# Mutational study of an antibody Fv against a bacterial DUF2383 protein

The starting design was an antibody Fv, with its heavy and light variable domains modelled against a bacterial DUF2383 domain-containing protein. All structures and binding changes described here are computational predictions, not experimental observations.

Target sequence: MEPLTKDLLAAAERQWEAHGSDSYNLTLQVEAARMEKVVYDMVVRSGKIAAMKRNGQDIPPEHAEDYSISGLFHLLRQELRLMEKGADGTPDALAEVFARFDPQTGRLDRYRRTTIKNRFLRLQVLKYEVGATASND

Starting design: VH: QVQLKESGPGLVAPSQSLSITCTVSGFSLSYYSVNWVRQPPGKGLEWLGMIGKNGYTSYNSALKSRLSISKDNSKSQVFLKMNSLHTDDTARYYCARLLDLEKHYWGQGTTLTVSS VL: DIQMTQSPASLSASVGETVTITCRASGNINGYVAWYQQKQGKSPQLLVYYADSLADGVPSRFSGSGSGTQYSLKINSLQPEDFGSYYCQHLYDTPWTFGGGTKLEIK

The two are predicted to dock like this:
Amino acid sequence: MEPLTKDLLAAAERQWEAHGSDSYNLTLQVEAARMEKVVYDMVVRSGKIAAMKRNGQDIPPEHAEDYSISGLFHLLRQELRLMEKGADGTPDALAEVFARFDPQTGRLDRYRRTTIKNRFLRLQVLKYEVGATASND
Amino acid sequence: QVQLKESGPGLVAPSQSLSITCTVSGFSLSYYSVNWVRQPPGKGLEWLGMIGKNGYTSYNSALKSRLSISKDNSKSQVFLKMNSLHTDDTARYYCARLLDLEKHYWGQGTTLTVSS
Amino acid sequence: DIQMTQSPASLSASVGETVTITCRASGNINGYVAWYQQKQGKSPQLLVYYADSLADGVPSRFSGSGSGTQYSLKINSLQPEDFGSYYCQHLYDTPWTFGGGTKLEIK
């Protein structure tokens, strides 16, 4: 992993726009302070989450954050914005953030935020498969 | 490779000031905070303070009036200054990267003796 | 400021025994505890982070546990190389205080 910067994020997003897919299956692990670890399984078709599971149980996609690849780029942009605008000595301003992007597609592979006051976040792609039509899970 | 190395005067008289330099390599001070920790001979670890990636500082409350942490990002150096030294300030002084919960890096430490 | 009370201050045990070291925080630290091993003359080495996660390369005989204000480090099947000092540290909010330490001696 390397420090997440605006330039790194922009380069990865340009690569995703050039070489990514609008249809894929994604398994994402989310770990945050004060919360149990959660695994999301997502079926993304035409750029939208068509089906979603949380820890193996079907949920409506609107009951969770948009954890599609495009949604993850938006989330990381918001993370950087919060760090930039955070007041001195706050968890946002003191955060150390790291990411790894897939070199072929530009998609997020792993993200880690560490800071004070129990504000850590860890995102990890467990599985990414370019999918056919909705016949895939 | 991530490394931190402390250097200081070794021996200082009481009432004088201490200056210790932490020289870092393998990472940028623009993205990482650095901590100072000391250990008196035969005793436990004591956190002294930190400097954040943006220059924000936080100090041990009992020592705050005597401590100053600063850095020079272009030289990859972090500085610890302590005023009004006592013999009780005799210790091994470490710099360390601690905010990343999964990966901690410590310098080897440098010994300071405060004696007449 | 949150203080860490570590016990025992010293401990003597035989190879093959199981030992437990405890830390109590004066306020809730939500699992933001690190455990260190320190050999004499060496820098501290991270054993456990976030209360119960093993650092890379740490033997599985080490384990951390706890929540809220109460935390423990357990060493199963004690080995000769485990002697030394052990420290807890909270990493919740600054100041990042350490426990007083535990000196572990092998009989």

Residues are numbered sequentially along each chain, not by an antibody convention. In the starting complex, heavy Y31 and Y32 lay against target P3, heavy S33 hydrogen-bonded to target E96, and heavy Y56 rested on target D88, G89 and L94. In CDR-H3, heavy L99 sat against target E96 and T115, while heavy D100 and E102 formed salt bridges with target R112 and R122, respectively. The light chain gathered around the target loop bearing K117 and N118. Each step modified the best design so far, termed the template.

## 1. Heavy G52D

With heavy G52D, predicted binding to the target became much worse. The CDR-H2 glycine had only grazed target L94, and the aspartate variant could not be placed confidently on the target. A charged side chain was probably hard to accommodate so near a hydrophobic residue. The template was unchanged.

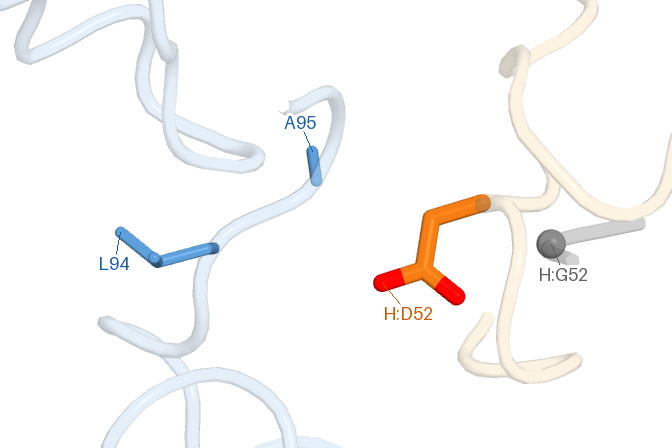
Heavy G52D near target L94 and A95, with the old side chain in gray, the new one in orange and target residues in blue. Here and below, any dashes link polar atoms that lie close in one sampled model; the description keeps to bonds found in a majority of the models.

## 2. Heavy L101A

For heavy L101A, the predicted outcome was a gain of affinity. Leucine and alanine alike made only marginal contact with target T114, so the differences lay elsewhere: the backbone of heavy L99 gained a hydrogen bond to T114, while light Y92 lost its bond to target R34. Removing the branched side chain may have let CDR-H3 settle better against the target strand. This variant became the template.

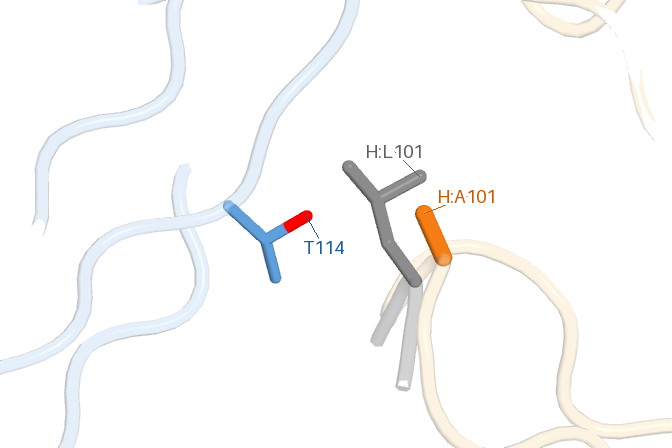
Heavy L101A beside target T114.

## 3. Heavy L99F

Modelled binding under heavy L99F was severely impaired. The leucine had fitted against target E96 and T115, with its backbone bonded to target T114, whereas phenylalanine gave no reliable complex. Both residues are hydrophobic, which suggested that the site was sensitive to size and shape, and that a rigid ring fitted poorly. Leucine was retained.

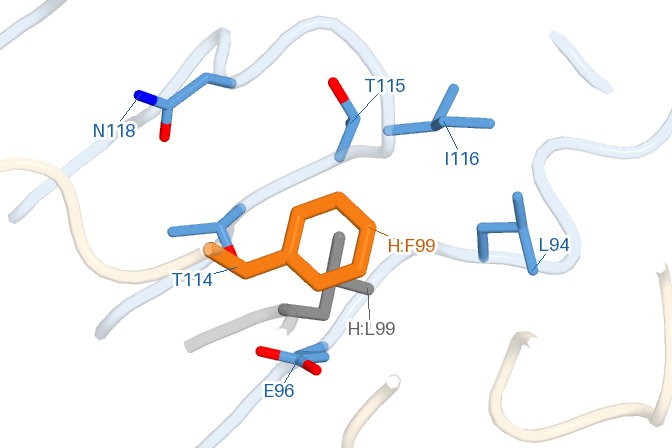
Heavy L99F among target L94, E96, T114, T115, I116 and N118.

## 4. Heavy L99V, A101G and H104G with light V33L

The variant combining heavy L99V, A101G and H104G with light V33L was predicted to bind far worse. No dependable binding mode emerged. Heavy H104 and light V33 had made no lasting target contact, and heavy A101 only brushed target T114. Valine may have been too short to reproduce the packing of heavy L99, and the new glycines may have loosened CDR-H3, but these effects could not be separated. None of the mutations was kept.

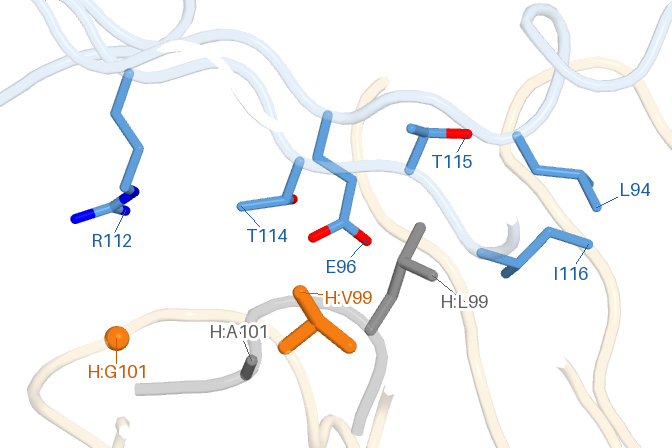
Heavy L99V and A101G near target L94, E96, R112, T114, T115 and I116.

## 5. Light D93S

Light D93S was expected to weaken binding greatly. In the template, this CDR-L3 aspartate lay against target K117 and formed a salt bridge with it; with serine, the position of the Fv became uncertain. Serine is polar but shorter and uncharged, so the result pointed to a need for negative charge beside the lysine. Aspartate stayed.

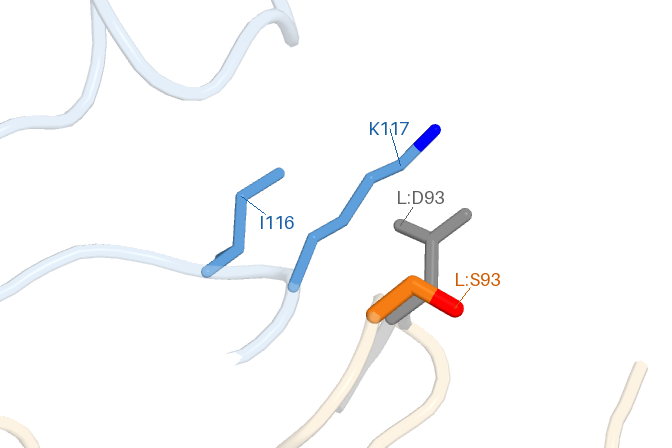
Light D93S near target I116 and K117, with the variant laid onto the template's pose.

## 6. Heavy G52K and L99E with light N30R and G31R

When heavy G52K and L99E were combined with light N30R and G31R, computed binding fell sharply. The model found no convincing arrangement of the complex. Light N30 had bonded through its backbone to target R34 and N118, and light G31 had skimmed R34, so both new arginines risked repulsion from that residue. Likewise, heavy E99 would have brought acid toward target E96, and heavy K52 would have added bulk beside target L94. Any of these could have contributed, and the set was discarded.

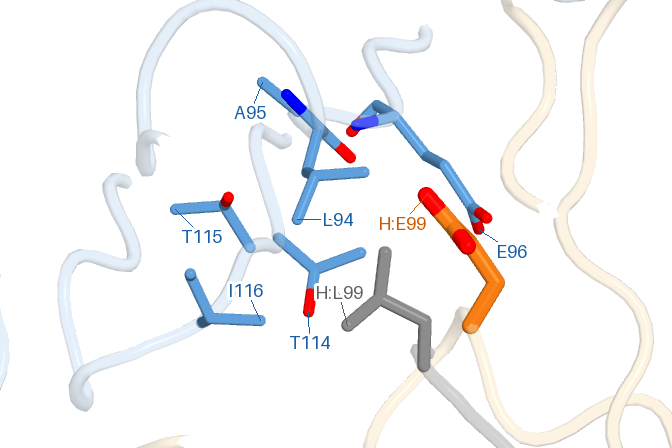
Heavy L99E near target L94, E96, T114 and T115, with the variant laid onto the template's pose.

## 7. Heavy E102Q

The prediction for heavy E102Q was a large loss of affinity. The CDR-H3 glutamate had formed a salt bridge with target R122, and the glutamine variant lacked a well-defined pose. Because glutamine preserves the approximate size of glutamate while removing its charge, the charge appeared to be what mattered on these arginine-rich strands. The template kept its glutamate.

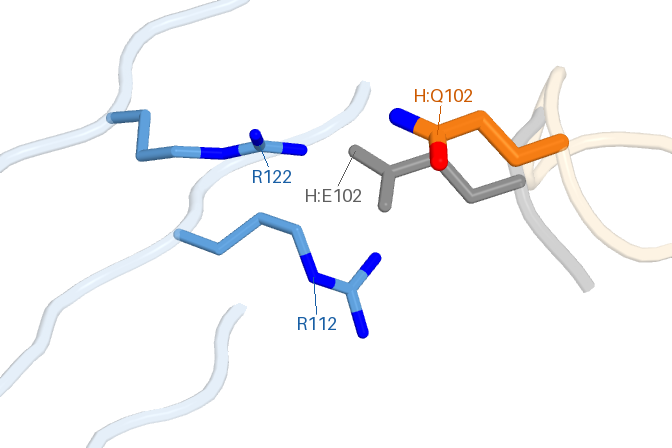
Heavy E102Q near target R112 and R122.

## 8. Heavy K53E, L99Y and D100E with light G31E

Under heavy K53E, L99Y and D100E together with light G31E, predicted binding was badly impaired. Again, no trustworthy complex was obtained. Glutamate could not donate the hydrogen bonds that heavy K53 had made to the backbone of target A93 and A95, and tyrosine repeated the aromatic bulk tried at heavy 99. Heavy D100E kept its charge but might have distorted the salt bridge with target R112, while light G31E added an acid near target R34. No individual cause could be assigned, and the template stood.

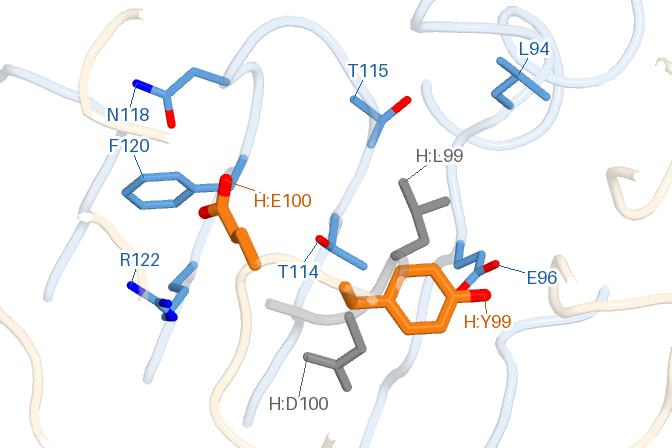
Heavy L99Y and D100E near target E96, T114, T115, F120 and R122, with the variant laid onto the template's pose.

## 9. Heavy K53L

The heavy K53L variant bound far worse in the model. It could not be docked with confidence, and here the CDR-H2 lysine was the only residue changed. Its amine can donate hydrogen bonds to backbone carbonyls, such as those of target A93 and A95 at the end of a helix, whereas leucine offers no side-chain donor. Losing this polar anchor was the likely cause, so lysine remained.

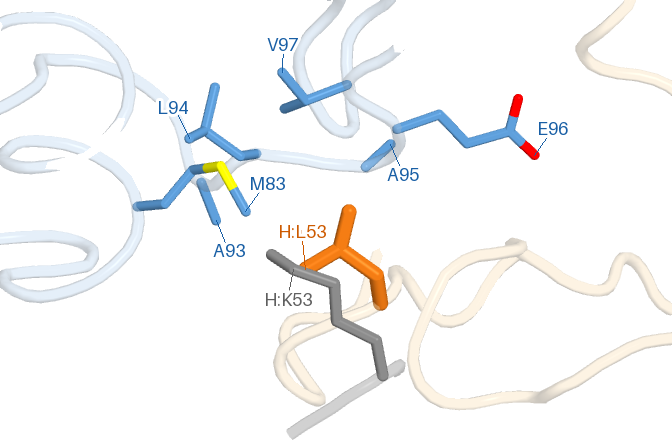
Heavy K53L near target M83, A93, L94, A95, E96 and V97.

## 10. Light N30Y

Light N30Y was expected to improve binding. Like the asparagine, the CDR-L1 tyrosine lay against target R34 and bonded through its backbone to target N118, although the backbone bond to R34 disappeared. An aromatic ring offers an arginine a broader surface, which may have helped, but no new contact clearly explained the gain. The mutation was carried forward.

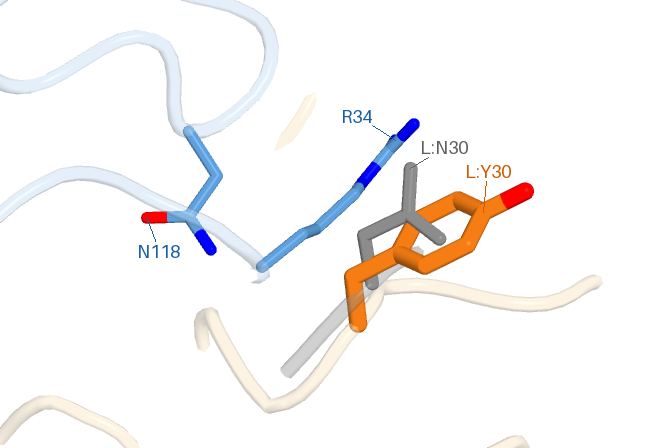
Light N30Y beside target R34 and N118.

## 11. Light Y32Q and W96F

With light Y32Q and W96F together, predicted binding got better. Light Y32 had bonded to the backbone of target T115 and leaned on target N118; glutamine kept the former bond and also bonded to the N118 backbone, as suits an amide facing an exposed loop. In CDR-L3, light F96 nestled against target I116, which the larger tryptophan had scarcely reached. Light Y30 also gained packing against N118, and heavy E102 against target R112. Both mutations entered the template, though their separate contributions were unknown.

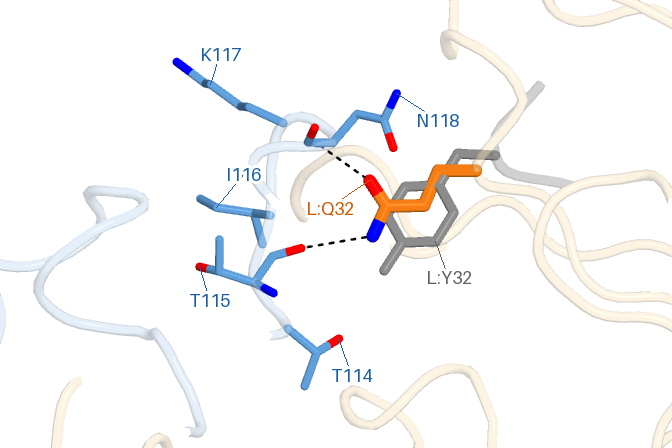
Light Y32Q beside the target segment from T114 to N118.

## 12. Light Y92L

For light Y92L, the predicted outcome was a steep loss of affinity. Leucine preserved the main-chain hydrogen bond with target K117 and the contact with target N118, but no longer packed against K117. The Fv shifted: light Q32 lost its bonds to the target backbone, and heavy K53 lost its bond to target A93 while coming to rest on target L94. The tyrosine ring therefore seemed to help position the whole Fv, and it was retained.

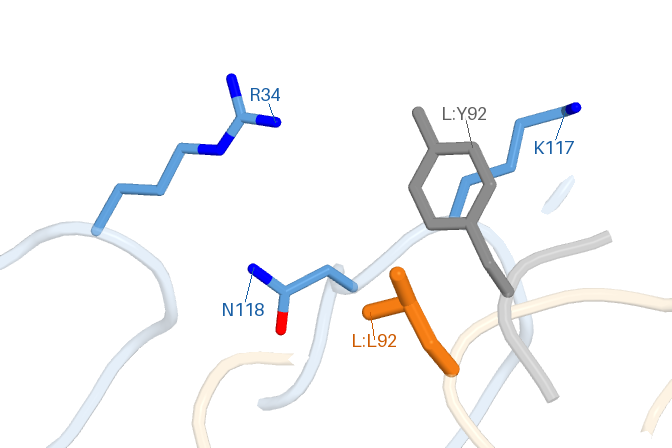
Light Y92L near target R34, K117 and N118.

## 13. Light Y30N

Modelled binding under the reversion light Y30N was essentially preserved. Asparagine gave up the packing on target R34 but kept both the backbone bond and the packing with target N118, against which light Q32 now also lay. The earlier advantage of tyrosine thus appeared to depend on context, perhaps fading once light Q32 and F96 were present. With no clear gain, the template kept tyrosine.

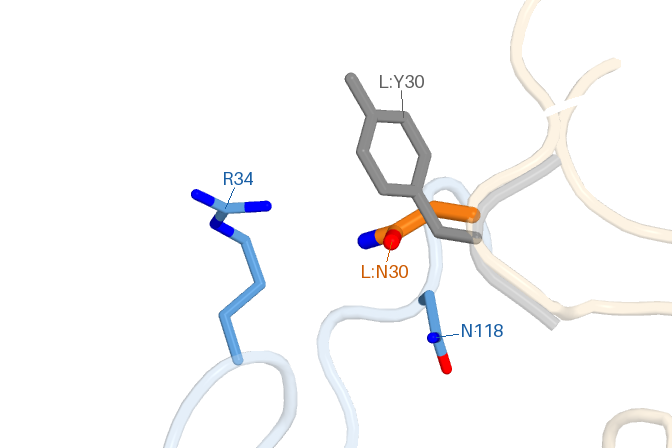
Light Y30N beside target R34 and N118.

## 14. Heavy S30T, A101Q and H104V with light G31K

The variant carrying heavy S30T, A101Q and H104V with light G31K was predicted to bind better. Of these positions, only heavy 101 engaged the target steadily, where glutamine hydrogen-bonded to target T114, a residue that alanine had merely brushed. The backbone of heavy D100 gained bonds to target E96 and R112, and heavy E102 exchanged its salt bridge with target R122 for one with target R110. Position 101 could evidently hold a long polar side chain, although no single mutation could be credited with the gain. All four were adopted.

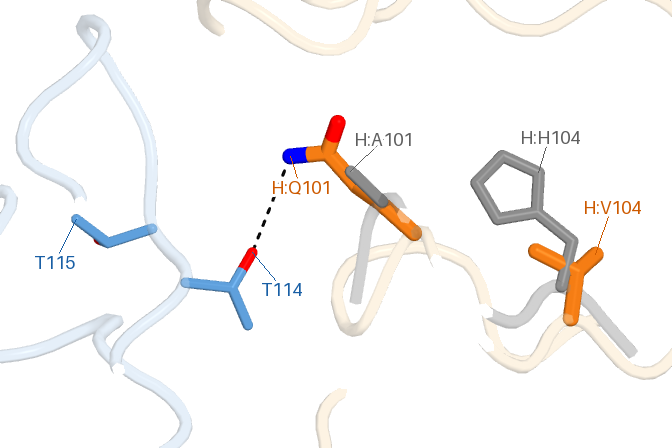
Heavy A101Q and H104V, shown with target T114 and T115.

## The resulting design

The variant from step 14 was the best overall, with a confidently modelled interface and much stronger predicted binding than the starting design. It carried heavy S30T, L101Q and H104V, and light N30Y, G31K, Y32Q and W96F.

Final design: VH: QVQLKESGPGLVAPSQSLSITCTVSGFSLTYYSVNWVRQPPGKGLEWLGMIGKNGYTSYNSALKSRLSISKDNSKSQVFLKMNSLHTDDTARYYCARLLDQEKVYWGQGTTLTVSS VL: DIQMTQSPASLSASVGETVTITCRASGNIYKQVAWYQQKQGKSPQLLVYYADSLADGVPSRFSGSGSGTQYSLKINSLQPEDFGSYYCQHLYDTPFTFGGGTKLEIK

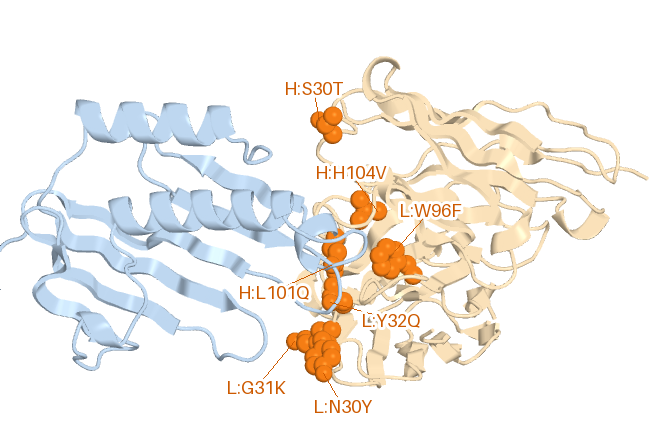
The whole final complex, with the target in pale blue, the binder in pale orange and side chains that differ from the start as orange spheres.

## What the predictions favored

On the heavy chain, the predictions favored acidic residues at 100 and 102 facing target R110 and R112, leucine at 99 against target E96, and lysine at 53 donating hydrogen bonds to the backbone of target A93 and A95. Heavy 101 accepted alanine or, alongside other mutations, a glutamine that reached target T114. Heavy Y31, Y32, S33 and Y56 remained in contact but were never varied.

On the light chain, they favored tyrosine at 92 and aspartate at 93 against target K117. Glutamine at 32, bonding to the target loop backbone, and phenylalanine at 96, covering target I116, were favored as a pair. Light 30 ultimately accepted either tyrosine or asparagine.

The changes to avoid were neutralizing heavy E102 or light D93, replacing heavy K53 or light Y92 with leucine, and putting aspartate in place of heavy G52. Every variant that replaced heavy L99 also had much weaker predicted binding, although only phenylalanine was tested alone.